# Mutations in a minibinder against a phosphohistidine phosphatase

The target was a phosphohistidine phosphatase from Planctomycetota. Its site centred on a largely hydrophobic strand, flanked by helices and by a loop rich in acidic residues.

Target sequence: MYLYLVRHGIAKSKQEDPEQHLTKTGLQEVRKVAEFIKSADLHVGSIWHSGKARAAQTAKVFSSVMEIEKGLIQRDGLAPNDPIKPVQKEIDRFPKNLMIVGHLPFLSKLASKLLTDDESTEVISFPNSGVVCLECVSAGAWKLAWMINPQLLA

The 90-residue minibinder met this site with two helices, the first supplying mostly nonpolar packing and the second forming salt bridges.

Starting design: MTDSENLRLKTRVMILALSLDGMQGLIEKLERMIAEVRAAGPSPANRAKVAELQRIIATNEADKVDKRAHYDEVKPLYDADEAERRRRGL

All structures and all changes in binding were computed, and none was checked by experiment. Each trial was compared with the working design, the best obtained up to that point.

## 1. T11S

Carrying T11S, the modelled complex appeared about as stable as the starting one, and the mutation was not kept. Thr11 in binder helix 1 had packed against target Phe36, whereas serine, a methyl group shorter, only grazed Phe36 and Leu153. Binder Lys49 also lost its salt bridge to target Asp117, at no evident cost.

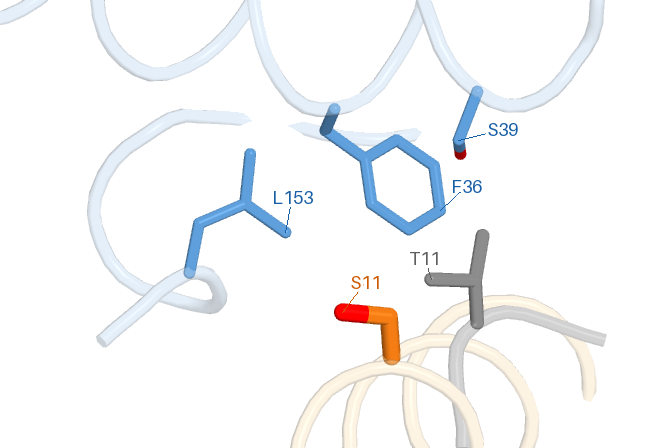
T11S beside target Phe36, Ser39 and Leu153, with the old side chain gray, the new one orange and target residues blue. These views use one predicted model apiece and draw its polar contacts as dashes; the text counts only contacts that most of the models share.

## 2. L18W

The L18W variant was predicted to bind on par with the working design and was set aside. Leu18 in binder helix 1 had rested on target Met147 and Leu152. The larger indole left Met147 but reached target Phe36, Ile148 and Leu153, so wider contact alone brought no advantage.

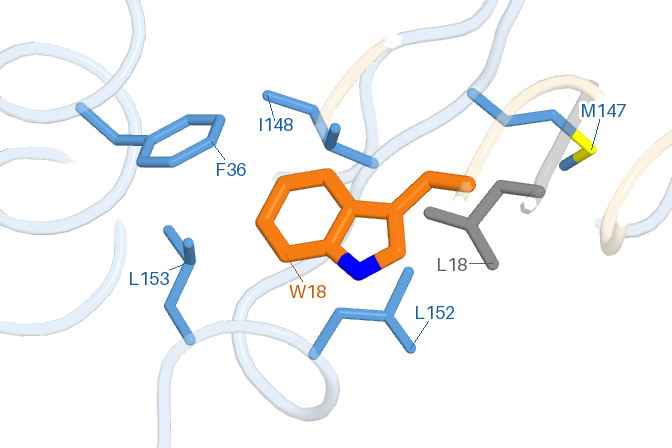
L18W with target Phe36, Met147, Ile148, Leu152 and Leu153.

## 3. I15L

In essence, I15L left predicted binding where it was, and isoleucine stayed. This helix 1 residue had contacted target Trp146 and Ile148, while the differently branched leucine kept only Trp146. Nonpolar contact with that ring may have been sufficient.

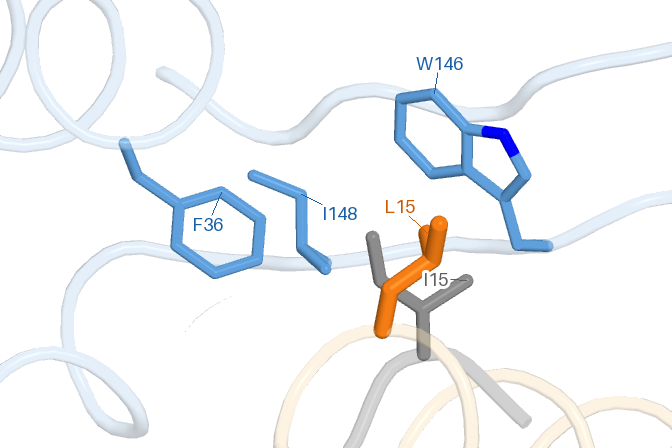
I15L with target Phe36, Trp146 and Ile148.

## 4. L18F

With L18F present, the binder's hold was expected to tighten, and the variant became the working design. Phenylalanine retained target Met147 and Leu152 and added Ile148 and Leu153. Binder Ser19 also moved its hydrogen bond from the backbone of target Ala145 to that of Met147. The phenyl ring possibly fitted this hydrophobic patch more easily than the indole had.

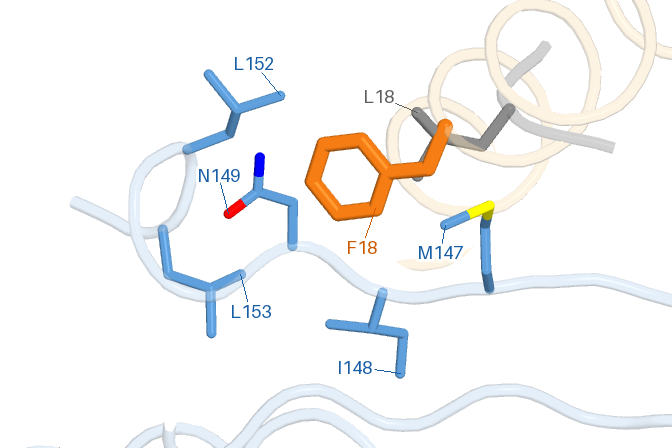
L18F with target Met147, Ile148, Asn149, Leu152 and Leu153.

## 5. E52H

In the prediction, E52H seemed to help binding, and it was carried forward with L18F. Glu52 in binder helix 2 had placed a negative charge near target Asp117. Histidine instead hydrogen-bonded to the backbone of target Thr116, and binder Lys49 gained a salt bridge to target Asp118. Both the relief of repulsion and the new bonds may have contributed.

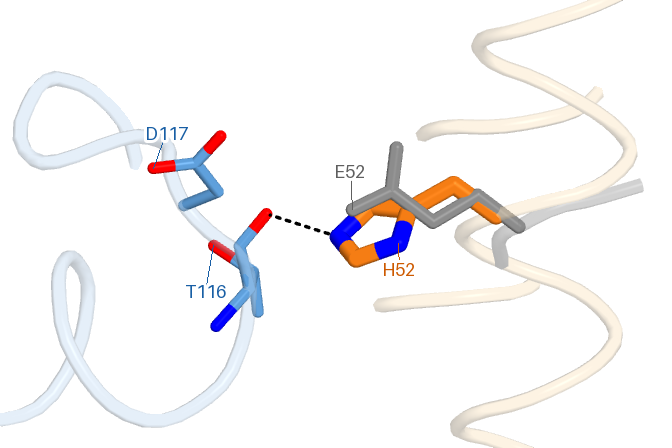
E52H with target Thr116 and Asp117.

## 6. K67L

The modelled complex carrying K67L appeared less stable than that of the working design, so lysine was retained. Lys67 in binder helix 2 had hydrogen-bonded to the backbone of target Ala145. Leucine, whose side chain cannot donate such a bond, made no lasting target contact, which probably explained the decline.

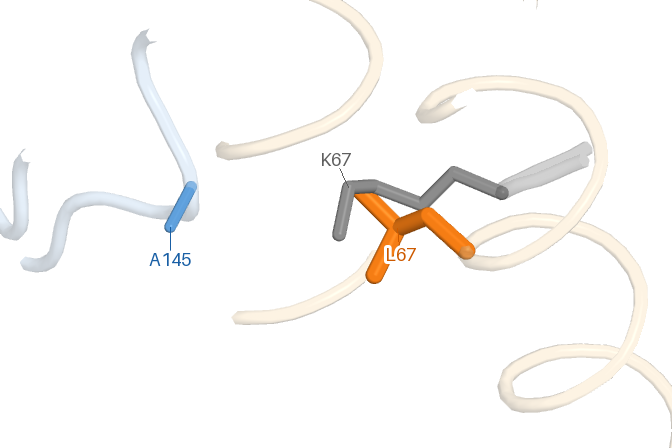
K67L with target Ala145.

## 7. L53Q

The L53Q variant was predicted to bind more weakly and was dropped. Both side chains at this helix 2 position only brushed target Thr116. However, the bonds from binder His52 to target Thr116 and from binder Lys49 to target Asp118 disappeared, suggesting that leucine helped to position its neighbours.

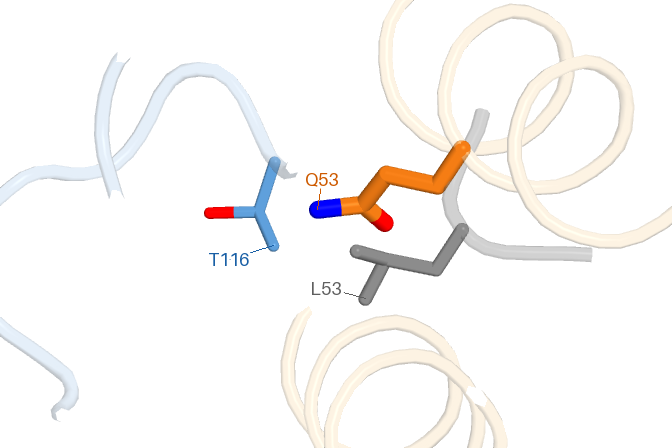
L53Q with target Thr116.

## 8. K29T

Overall, K29T moved computed binding in neither direction and was not adopted. Lys29 in binder helix 1 had hydrogen-bonded to the backbone of target Glu122 and leaned on Val123. Threonine preserved only the Val123 contact, so the bond to this loop appeared dispensable.

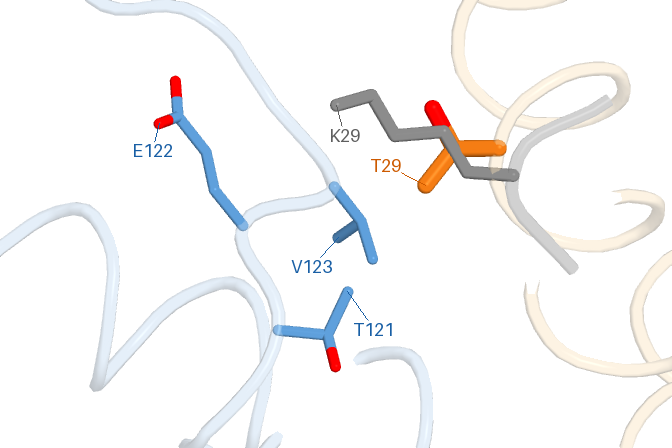
K29T with target Thr121, Glu122 and Val123.

## 9. F18A

With F18A in place, the binder's hold was predicted to tighten greatly, and the working design became L18A+E52H relative to the start. Phenylalanine had covered target Met147, Ile148, Asn149 and Leu152, whereas alanine touched only Met147 and Ile148. The reduced contact did not explain the gain. A small residue that favors helices may have let helix 1 settle better against the strand, although size alone could not account for phenylalanine outperforming leucine.

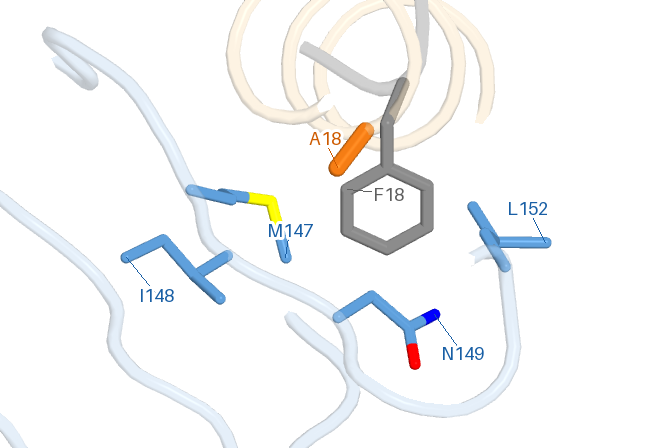
F18A with target Met147, Ile148, Asn149 and Leu152.

## 10. D63Q

D63Q seemed to hurt predicted binding severely and was rejected. Asp63 in binder helix 2 had formed a salt bridge with target Lys143. Neutral glutamine still touched and hydrogen-bonded to that lysine, which implied that the charge mattered. Helix 1 also lost contacts with target Leu144, Met147 and Ile148.

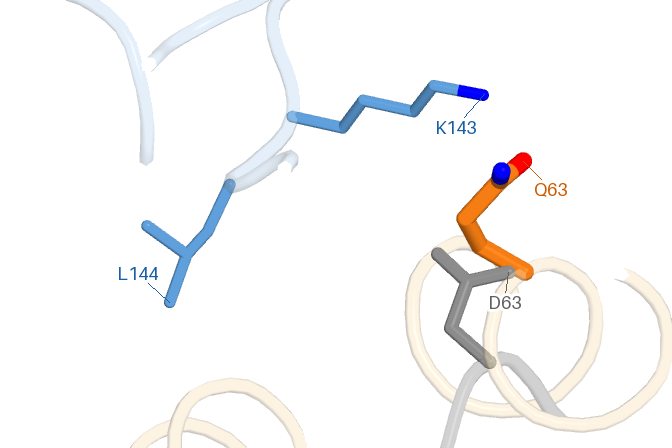
D63Q with target Lys143 and Leu144.

## 11. A18K

Carrying A18K, the modelled complex appeared far less stable, and alanine remained. Lysine gave up the contacts with target Met147 and Ile148 and lay against Leu152 instead. A long, charged side chain was probably ill suited to this nonpolar stretch of the strand.

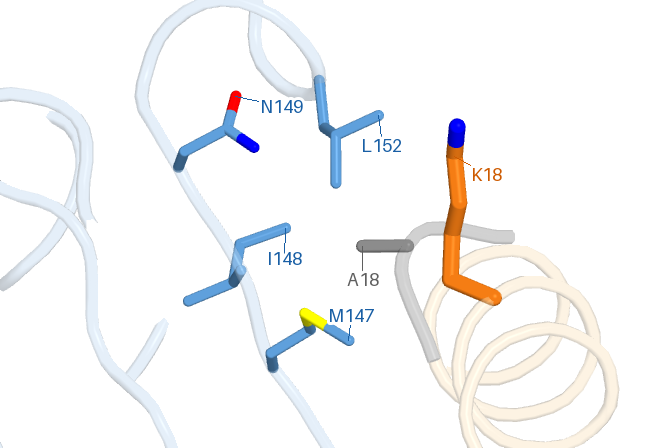
A18K with target Met147, Ile148, Asn149 and Leu152.

## 12. N60L

The N60L variant was expected to bind far more weakly than the working design and was discarded. Asparagine and leucine at this helix 2 position both made only marginal contact with target Leu144, leaving no local explanation. The effect may have been indirect, since binder Ala18 lost contact with target Met147, as did binder Met33 with target Asp118.

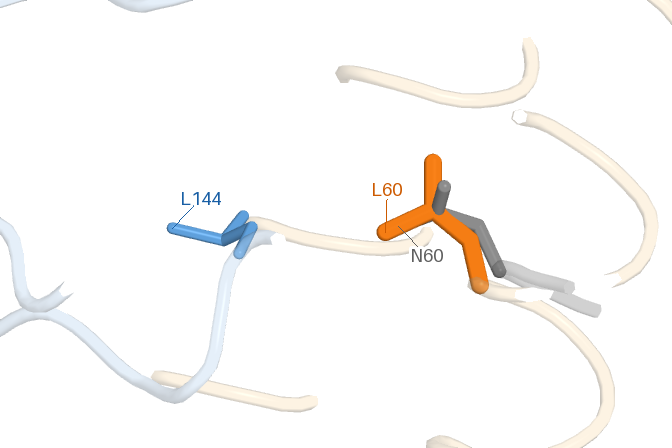
N60L with target Leu144.

## 13. L26V

On balance, L26V pushed predicted binding downward, so leucine was kept. Leu26 in binder helix 1 had spanned target Val123 and Leu144, but the shorter valine reached only Val123. New hydrogen bonds from binder Lys29 to the backbone of target Asp118 and Thr121 apparently did not compensate.

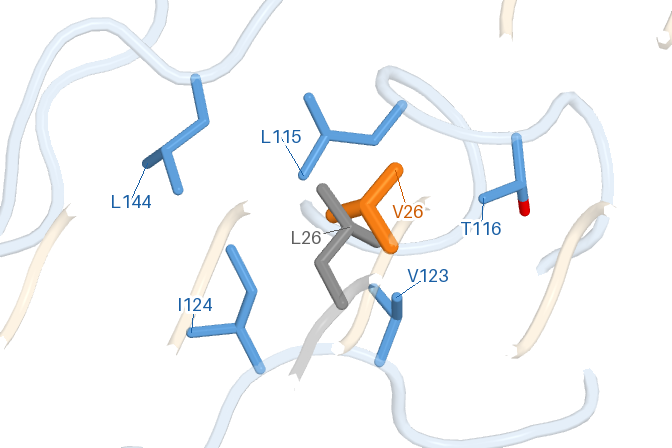
L26V with target Leu115, Thr116, Val123, Ile124 and Leu144.

## 14. S19A

Once S19A was present, the binder's hold was predicted to tighten, and the mutation joined the working design. Alanine stayed against target Trp146 but gave up serine's hydrogen bond to the Met147 backbone. Along helix 1, binder Thr11 shifted from target Phe36 to Ala40, and binder Ile15 from target Ile148 to Phe36. A nonpolar, helix-favoring residue beside the indole may have been worth more than the lost bond.

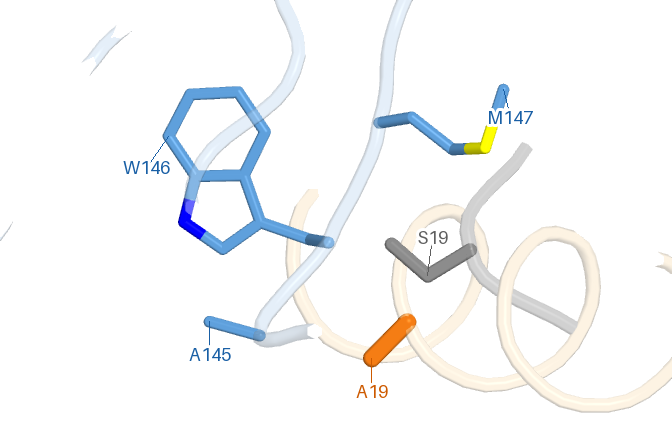
S19A with target Ala145, Trp146 and Met147.

## 15. N60Q

N60Q seemed neutral for computed binding and was not carried forward. Where asparagine had only skimmed target Leu144, the longer glutamine packed against it and hydrogen-bonded to its backbone. The cost of ordering a more flexible side chain may have offset these contacts.

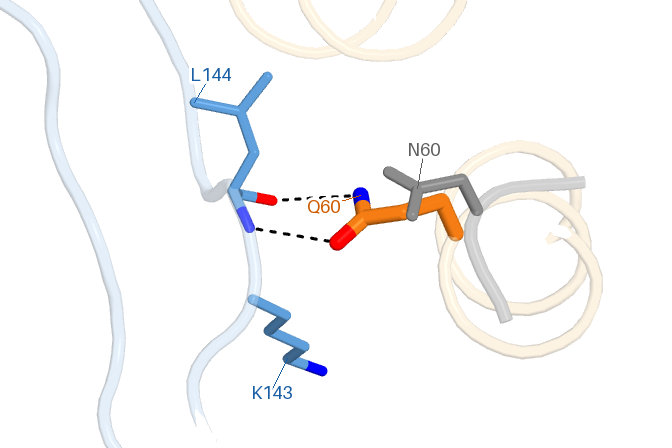
N60Q with target Lys143 and Leu144.

## 16. A18P

The modelled complex with A18P appeared much less stable, and the mutation was rejected. Binder Ala18 by then lay only lightly against target Trp146, Met147 and Ile148, while proline pressed on Met147 and Leu152. Proline lacks a backbone amide hydrogen and probably distorted helix 1, where binder Thr11, Leu26 and Met33 all changed contacts.

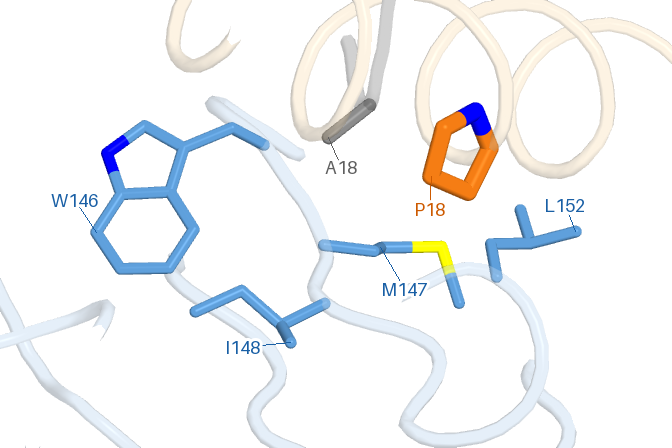
A18P with target Trp146, Met147, Ile148 and Leu152.

## 17. I56F

The I56F variant was predicted to bind much more weakly, so isoleucine was retained. Ile56 in binder helix 2 had sat against target Thr116, and phenylalanine contacted both Thr116 and Leu115. No lost contact accounted for the result, but the rigid ring may have been too bulky beside this target helix.

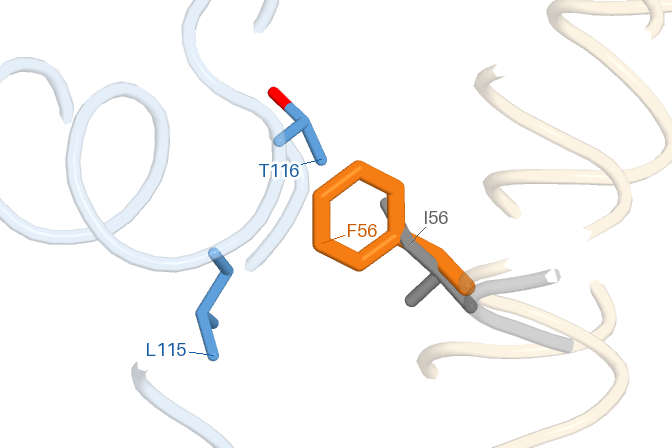
I56F with target Leu115 and Thr116.

## 18. K29R

In effect, K29R left predicted binding unchanged, and lysine stayed. Arginine kept the contact with target Val123 and added a hydrogen bond to the Glu122 backbone. As with K29T, that bond seemed to count for little.

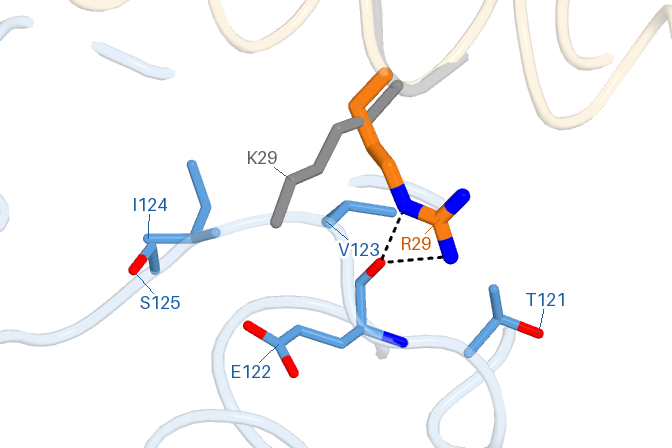
K29R with the target loop from Thr121 to Ser125.

## Final design

The best design carried L18A+S19A+E52H. It was predicted to bind far better than the starting design, and its interface was modelled with confidence.

Final sequence: MTDSENLRLKTRVMILAAALDGMQGLIEKLERMIAEVRAAGPSPANRAKVAHLQRIIATNEADKVDKRAHYDEVKPLYDADEAERRRRGL

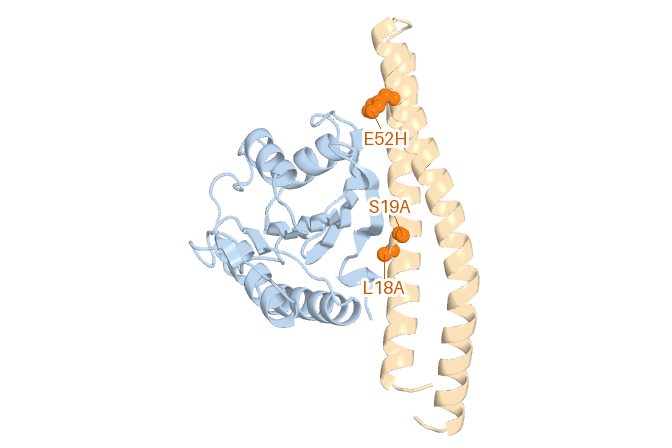
The final complex, with the target pale blue, the binder pale orange and the side chains of L18A+S19A+E52H as orange spheres.

## What the predictions favored

The predictions favored a mostly nonpolar face on binder helix 1. Met14 and Ile15 together covered target Phe36, Trp146 and Leu153, while binder Leu7 and Thr11 met target Ser39. Alanine was the best residue tried at binder positions 18 and 19, facing the target strand, and position 26 appeared to need leucine's reach to span target Val123 and Leu144. Binder positions 11, 15 and 29 tolerated the substitutions tried.

On helix 2, the predictions favored complementary charges and backbone hydrogen bonds. Binder Asp63 paired with target Lys143, binder Lys49 with target Asp118, and binder His52 with the backbone of target Thr116. The binder also fared best with lysine at 67, aliphatic residues at 53 and 56, and an amide side chain at 60.

The changes to avoid in the binder, according to the predictions, were lysine or proline at 18, a shorter side chain at 26, a negative charge at 52, glutamine at 53 or 63, phenylalanine at 56, and leucine at 60 or 67. Added contact alone was a poor guide to predicted binding.